The surface we are looking at had a helical stretch with exposed aromatic and amide side chains, a nearby methionine, and loops rich in lysine and arginine. It belonged to a bacterial EVE domain-containing protein, and the binder covering it was an antibody Fv. Every structure and outcome here was computed, with no measured affinity behind it.

The target sequence: MKYWLMKSEPGSYSIDDLRKDKKTTWEGVRNYQARNFMRDEMKVGDLALFYHSNALPSGVAGICEITKVGIPDDTSWNPKSKYYDPKTDPDNPRWIMVEVKFVKKFPAIIPLSELRKAPELKEMMILKKGSRLSITPLKKREFDYISSH

The starting antibody: VH: QVQLQESGPGLVKPSETLSLTCTVSGYSISDVGFWGWIRQPPGKGLEWIGSIFDLEYTYYNPSLKTRVTISVDTSKNQFSLKLSSVTAADTAVYYCARSILYSSGEDSYGGQAIDIWGQGTMVTVSS VL: QSALTQPPSASGSPGQSVTISCTGTSSDLGDDLDFSWYQQHPGKAPKLMIYEDSKRPSGVPDRFSGSKSGNTASLTVSGLQAEDEADYYCSSNTPDLYIVFGGGTKLTVL

Here is the predicted structure of the unmutated complex.
Amino acid sequence: MKYWLMKSEPGSYSIDDLRKDKKTTWEGVRNYQARNFMRDEMKVGDLALFYHSNALPSGVAGICEITKVGIPDDTSWNPKSKYYDPKTDPDNPRWIMVEVKFVKKFPAIIPLSELRKAPELKEMMILKKGSRLSITPLKKREFDYISSH
Amino acid sequence: QVQLQESGPGLVKPSETLSLTCTVSGYSISDVGFWGWIRQPPGKGLEWIGSIFDLEYTYYNPSLKTRVTISVDTSKNQFSLKLSSVTAADTAVYYCARSILYSSGEDSYGGQAIDIWGQGTMVTVSS
Amino acid sequence: QSALTQPPSASGSPGQSVTISCTGTSSDLGDDLDFSWYQQHPGKAPKLMIYEDSKRPSGVPDRFSGSKSGNTASLTVSGLQAEDEADYYCSSNTPDLYIVFGGGTKLTVL
Repeated sequence: MKYWLMKSEPGSYSIDDLRKDKKTTWEGVRNYQARNFMRDEMKVGDLALFYHSNALPSGVAGICEITKVGIPDDTSWNPKSKYYDPKTDPDNPRWIMVEVKFVKKFPAIIPLSELRKAPELKEMMILKKGSRLSITPLKKREFDYISSH
Repeated sequence: QVQLQESGPGLVKPSETLSLTCTVSGYSISDVGFWGWIRQPPGKGLEWIGSIFDLEYTYYNPSLKTRVTISVDTSKNQFSLKLSSVTAADTAVYYCARSILYSSGEDSYGGQAIDIWGQGTMVTVSS
Repeated sequence: QSALTQPPSASGSPGQSVTISCTGTSSDLGDDLDFSWYQQHPGKAPKLMIYEDSKRPSGVPDRFSGSKSGNTASLTVSGLQAEDEADYYCSSNTPDLYIVFGGGTKLTVL
């Protein structure tokens, strides 16, 4: 079992939206390294921290579970989608999505500022300088630390 | 200042394993980046061998991937190349390198660019 | 044979401008290539001159410029100087983040 952190802007799709919907497809990833994590490393049953980005506060809002992998992201060839990629080929799609289901909403968002203060998280990829990836791997100890608080 | 230095045997016998180490100074190998290997046969062009991202996620040139292993030793701030079953075609100058990961932009889906190169070490495959 | 095609040589006189081209095929690399350029003097390691098509690392003079149109990148060296005589390699990433190099262009300053 592997562990992930997945960023979503809550104005677009929040942990509360996932709780209401119970599951969703994680569409719109357009970075090759983030796509590689989703395509090559994620497996059904993996757990993810649902991270609210570009928010007040930004931080970890809850937990979701990967329920399907390897799904071509069909928003890439839909001209009406905000994730449309006019350079995509539907017969050879470059973008991948996964399906996630709701697991848990934390009682309060664990803000980015609190994550930065924790020495147990010093190697966490989103805290390293220069990281902008929306999908990042977590060590089990990092996931367990954050999920217990 | 970040510096990279290759080390290892300059002569390897056919069918054996080529083994090189890159020592990194002035930067922690645990920080974000790609750590990789490129080679250049005498009088010829550059060929990317492979890279490792975040100490764990390996990317190998498909033409070499069955013979290549890149690994990291964080305690020594080093990364290494093993290339198995070598032939005379593997004779080349071998460079270790750091690549930066650049993020998605307006006309980019992200990628890597090699910003720091070692000095290179000649490896000859001969009996 | 490389998926990135460069002319094998280019030349110019001191003070002139020279442009080196690099073309990728869409079937091998896709249509959204980001190009890098490396300079290599004889017996030396390559040096990054341009990344993300047109960005210069710190310490690279602005007489080196890069551009892209479609799947063709160009490196322009203006105000040619004797030390610009070197081999120049273009490079790009595949969608899987594999690095591909062009075959190289030998630039001669006449």

Numbering runs sequentially along each chain, rather than by an antibody scheme. I'll mark antibody residues as heavy or light; all others are the target's. Each variant was built on the best design so far, the parent sequence.

## Variant 1: heavy 59 and 110

We begin with heavy Y59->W/G110->S. The tyrosine hydrogen-bonded to target Q33, while the glycine grazed N31 and Y32. The predicted binding was looser than the parent sequence's. Tryptophan lay against Q33 without the bond, serine found no steady partner, and neighbouring heavy Y109 lost its hydrogen bonds to Y32 and D85. Either replacement could have been responsible.

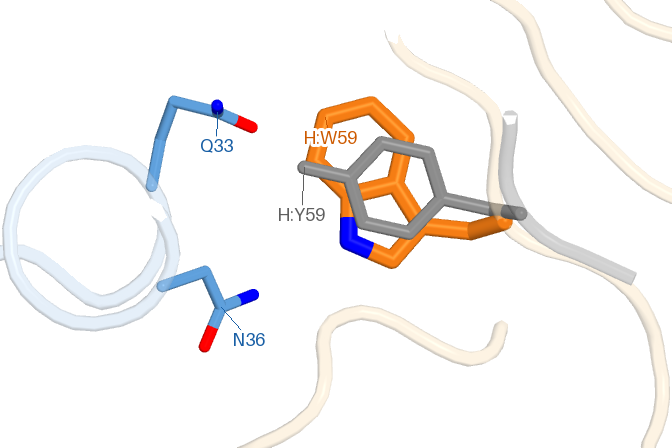
Heavy Y59->W is shown with the old side chain gray, the new one orange, and target Q33 and N36 blue. In every panel, a dashed line is a polar contact in that particular model; the text counts only contacts that most of the models share.

## Variant 2: heavy 54 and 109

Next came heavy D54->N/Y109->P. The aspartate touched target M125 and formed a salt bridge with K128; the tyrosine lay against Y32, R94 and W95, bonding to D85 and the Y32 backbone. In the prediction, the antibody ended up binding about as well as before, and neither replacement was kept. Asparagine retained only M125. Proline gave up D85 and R94 but added a backbone hydrogen bond to N31, so gains and losses may have cancelled.

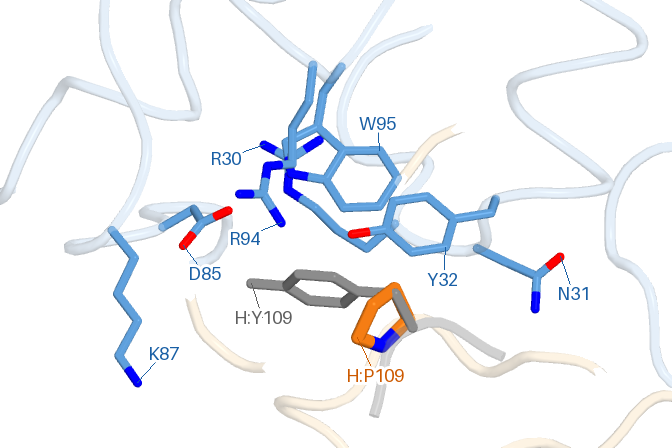
Heavy Y109->P appears with target N31, Y32, D85, R94 and W95.

## Variant 3: heavy 54

Heavy D54->F changed that same aspartate, beside target M125 and K128, on its own. The parent sequence was predicted to be outperformed, and this variant took its place. Phenylalanine rested on M125, while heavy D31 picked up the salt bridge to K128. A hydrophobic ring probably suited methionine better than a carboxylate had, especially with the lysine paired elsewhere.

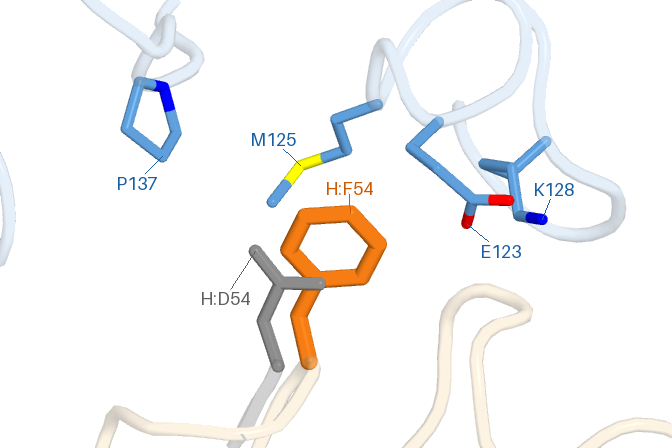
Heavy D54->F is drawn with target E123, M125, K128 and P137.

## Variant 4: heavy 101 and 108

Now consider heavy L101->V/S108->Y, in CDR-H3. The leucine sat against target Q33 and L133, and the serine only brushed R30. This variant was expected to bind far less tightly than the parent sequence. Valine reached neither of leucine's partners, and although the new tyrosine's backbone bonded to N31, heavy Y109 lost its bonds to Y32 and D85. Lost packing and a disturbed loop may both have contributed.

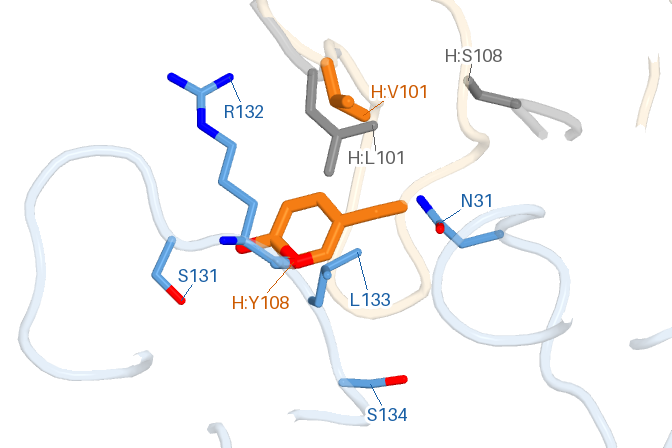
Heavy L101->V/S108->Y is shown near target N31, R132 and L133, with the old binder overlaid on the new pose.

## Variant 5: heavy 53

Heavy F53->V replaced a CDR-H2 ring nestled among target Q33, F37, M125 and L133. As modelled, this binder underperformed the parent sequence. Valine scarcely reached Q33, and although heavy F54 picked up F37 and L133, that apparently did not make up for the missing ring.

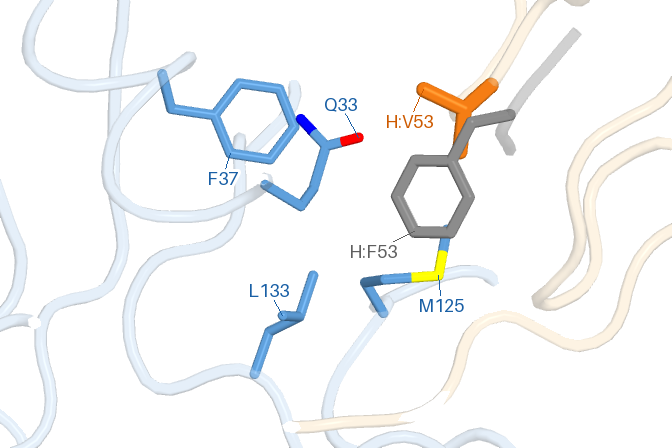
Heavy F53->V appears among target Q33, F37, M125 and L133.

## Variant 6: heavy 54

Heavy F54->K put a positive charge where phenylalanine had met target M125. The replacement was predicted to be detrimental to binding. Lysine still touched M125 and even hydrogen-bonded to the backbone of E123, while heavy Y59 lost a bond to N36. The likely lesson was that nonpolar cover for the methionine mattered more than an added polar contact.

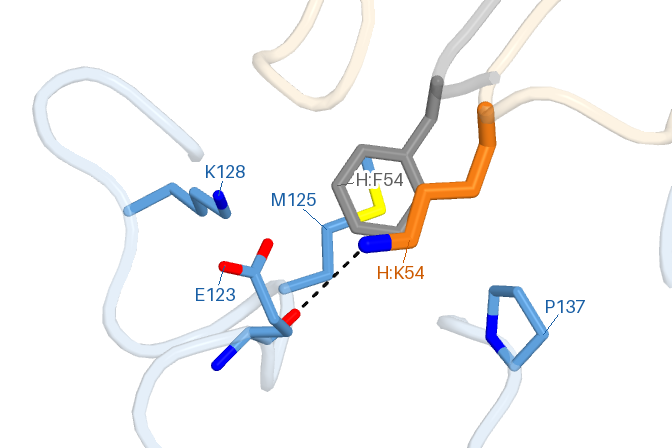
Heavy F54->K is drawn beside target E123, M125 and K128.

## Variant 7: heavy 109 and light 95

Heavy Y109->P/light P95->I involved both chains. The tyrosine contacted target Y32, W95 and D85; the light-chain proline touched Y32 and bonded through its backbone to R35. Computed binding came out tighter, and both replacements entered the parent sequence. Heavy P109 added a backbone bond to N31, while isoleucine kept the old contacts and reached R94. That extra packing plausibly helped, though neither replacement was tested alone.

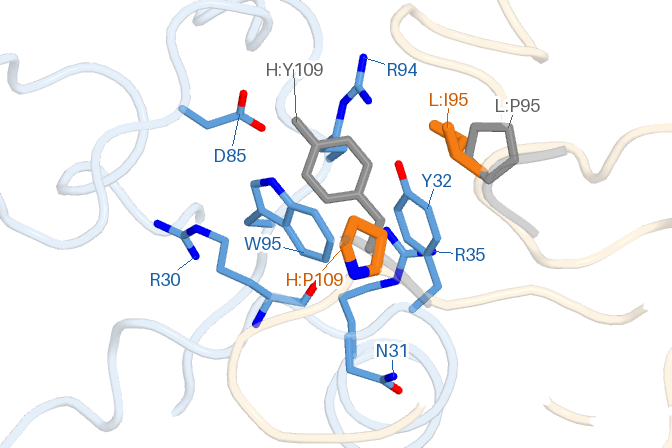
Heavy Y109->P/light P95->I is shown with target N31, Y32, R35 and R94.

## Variant 8: heavy 57

Heavy Y57->F removed the hydroxyl from a ring lying against target F37, E41 and P137. The antibody ended up with about the same predicted binding, so the parent sequence stayed. Phenylalanine kept the same partners, suggesting that the ring did most of the work.

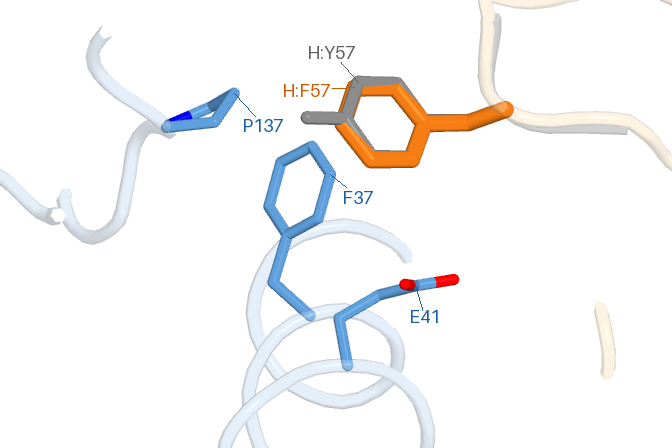
Heavy Y57->F appears with target F37, E41 and P137.

## Variant 9: heavy 106 and light 95

In heavy E106->F/light I95->P, the glutamate had skimmed target K7, R132 and S134, and the isoleucine had contacted Y32, R35 and R94. The parent sequence was predicted to remain the better binder. Phenylalanine merely grazed R30, and proline lost R94. Either that loss or the removal of an acid from basic surroundings could explain the result.

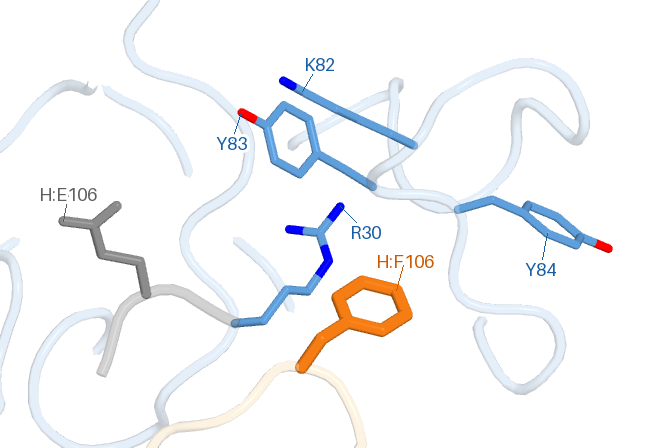
Heavy E106->F is shown with target R30, K82, Y83 and Y84, the old binder superimposed on the new pose.

## Variant 10: heavy 109

Heavy P109->A replaced the proline that leaned on target Y32 and made backbone bonds to N31 and Y32. This variant was expected to bind less tightly than the parent sequence. Alanine held on to Y32 but lost the N31 bond. Proline restricts backbone rotation, so it may have held the loop in a shape that fitted here.

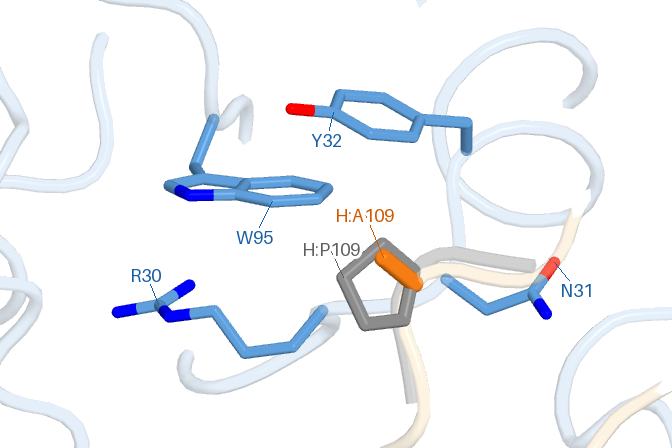
Heavy P109->A is drawn with target R30, N31, Y32 and W95.

## Variant 11: light 95 and 96

Light I95->K/D96->K altered CDR-L3. The isoleucine lay against target Y32 and R94; the aspartate formed salt bridges with R35 and R39 and a backbone bond to N36. The modelled binder fell far short of the parent sequence. That packing and those bridges vanished, and light K96 only brushed N36 and R39. Lysines facing arginines probably added repulsion as well.

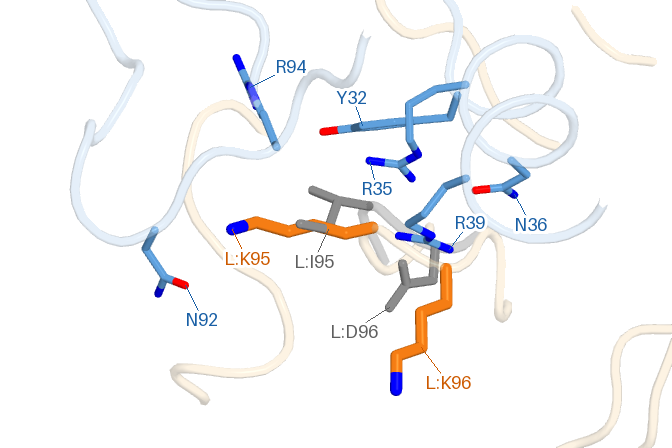
Light I95->K/D96->K appears with target Y32, R35, N36, R39 and R94.

## Variant 12: heavy 57 and 106

Heavy Y57->W/E106->L changed the ring on target F37, E41 and P137, together with the glutamate near K7, R132 and S134. The pair was predicted to be severely detrimental to binding. Tryptophan kept the ring's partners and leucine stayed marginal, but heavy E56 lost a salt bridge to K139, and light D96 its bond to N36. These contacts did not fully explain so large a drop.

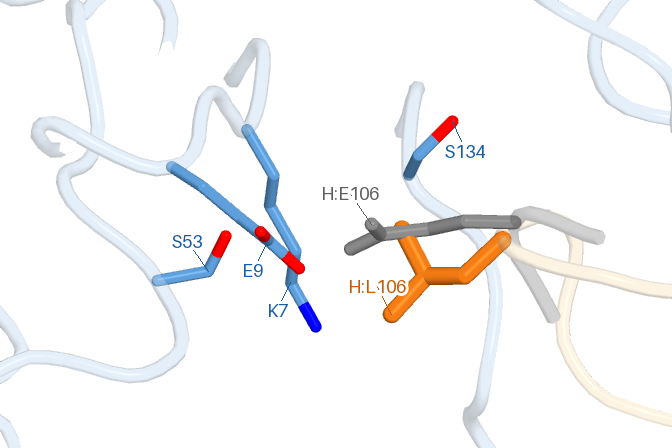
Heavy E106->L is shown with target K7, E9, S53 and S134.

## Variant 13: heavy 106 and light 95

Heavy E106->Q/light I95->V neutralised the glutamate near target K7 and shortened the isoleucine on Y32 and R94. The prediction was looser binding than the parent sequence's. Glutamine settled against S134, valine no longer reached R94, and the bridge from heavy E56 to K139 disappeared. Charge and reach may each have mattered, but this pairing could not separate them.

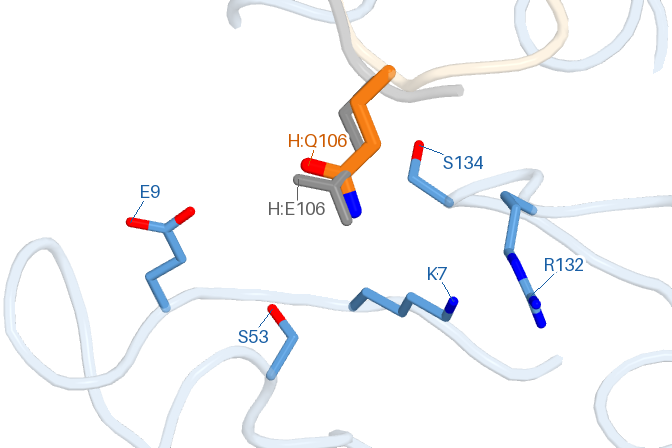
Heavy E106->Q is drawn with target K7, R132 and S134.

## Variant 14: heavy 34 and light 30

Heavy F34->Y/light G30->A changed residues in only faint contact with the target, at Q33 and R94 respectively. The antibody ended up binding better in the prediction and became the parent sequence. Tyrosine hydrogen-bonded to Q33, and alanine met Y32. Nearby, light D31 gained a salt bridge to R94, while light D32 traded its bridge with K87 for a hydrogen bond to Y32. The added hydroxyl, the added methyl or both probably improved the fit.

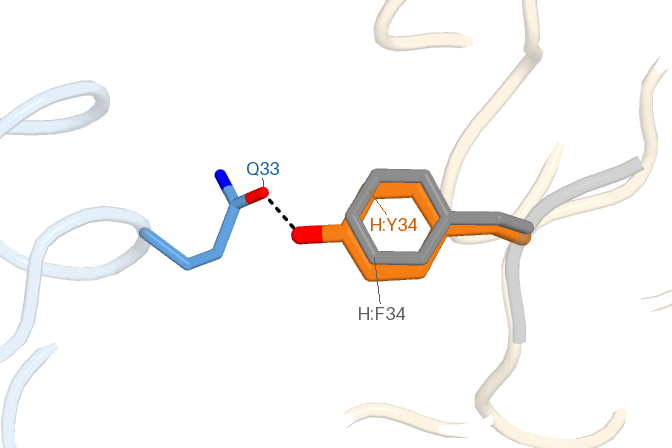
Heavy F34->Y appears beside target Q33.

## Variant 15: heavy 53 and light 97

Heavy F53->S/light L97->F replaced the ring among target Q33, F37, M125 and L133, and the leucine against Y32 and Q33. The parent sequence was predicted to be by far the better binder. The variant could not be placed reliably on the target, leaving no contacts to interpret. Losing heavy F53 was a plausible cause, given the valine result, but the bulkier light residue may also have interfered.

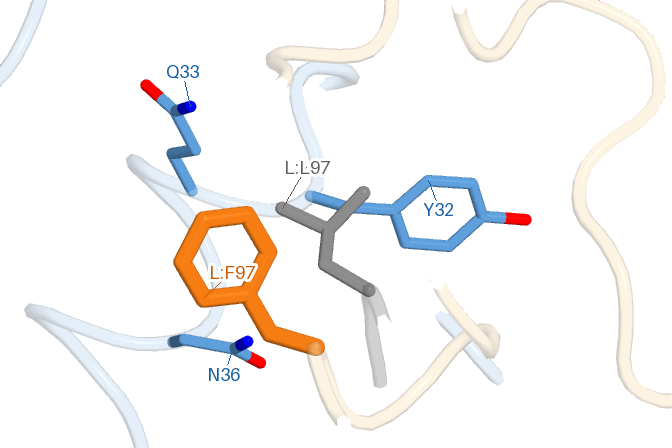
Light L97->F is shown with target Y32, Q33 and N36.

## What the predictions favored

The best design was variant 14, carrying heavy F34->Y/D54->F/Y109->P and light G30->A/P95->I. It was predicted to bind far better than the starting antibody, with a confidently modelled interface.

Its sequence: VH: QVQLQESGPGLVKPSETLSLTCTVSGYSISDVGYWGWIRQPPGKGLEWIGSIFFLEYTYYNPSLKTRVTISVDTSKNQFSLKLSSVTAADTAVYYCARSILYSSGEDSPGGQAIDIWGQGTMVTVSS VL: QSALTQPPSASGSPGQSVTISCTGTSSDLADDLDFSWYQQHPGKAPKLMIYEDSKRPSGVPDRFSGSKSGNTASLTVSGLQAEDEADYYCSSNTIDLYIVFGGGTKLTVL

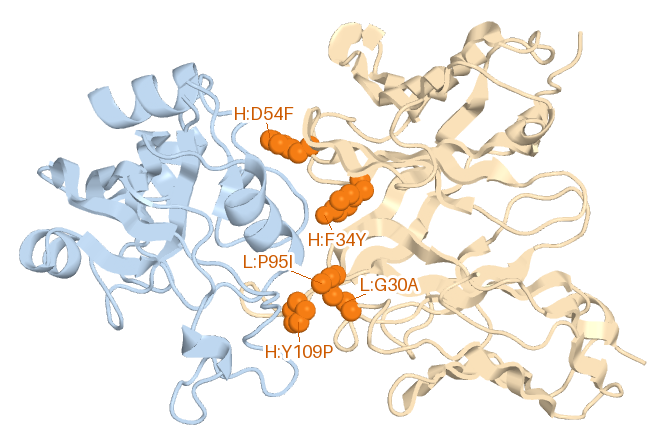
The whole final complex is shown with the target pale blue, the binder pale orange, and side chains that differ from the start as orange spheres.

So what did this target want? On the hydrophobic patch formed by F37, M125, L133 and P137, the predictions favored aromatic rings at heavy 53, 54 and 57, with tyrosine or phenylalanine serving about equally at heavy 57. Beside target Q33, the favored design offered hydrogen-bonding tyrosines at heavy 34 and 59.

Around target Y32, the preferred combination was proline at heavy 109, alanine at light 30, leucine at light 97, and an isoleucine at light 95 long enough to reach R94. Acids answered the basic rim: heavy D31, E56 and E106 paired with target K128, K139 and K7, and light D31 and D96 with R94 and R39.

The predictions argued most directly against shrinking heavy 53, putting a charge at heavy 54, or exchanging the heavy 109 proline for alanine. From paired replacements, and so less certainly, they also disfavored tryptophan at heavy 57 or 59, shortening heavy 101 or light 95, removing the acid at heavy 106, and pointing lysines from light 95 and 96 at the target's arginines.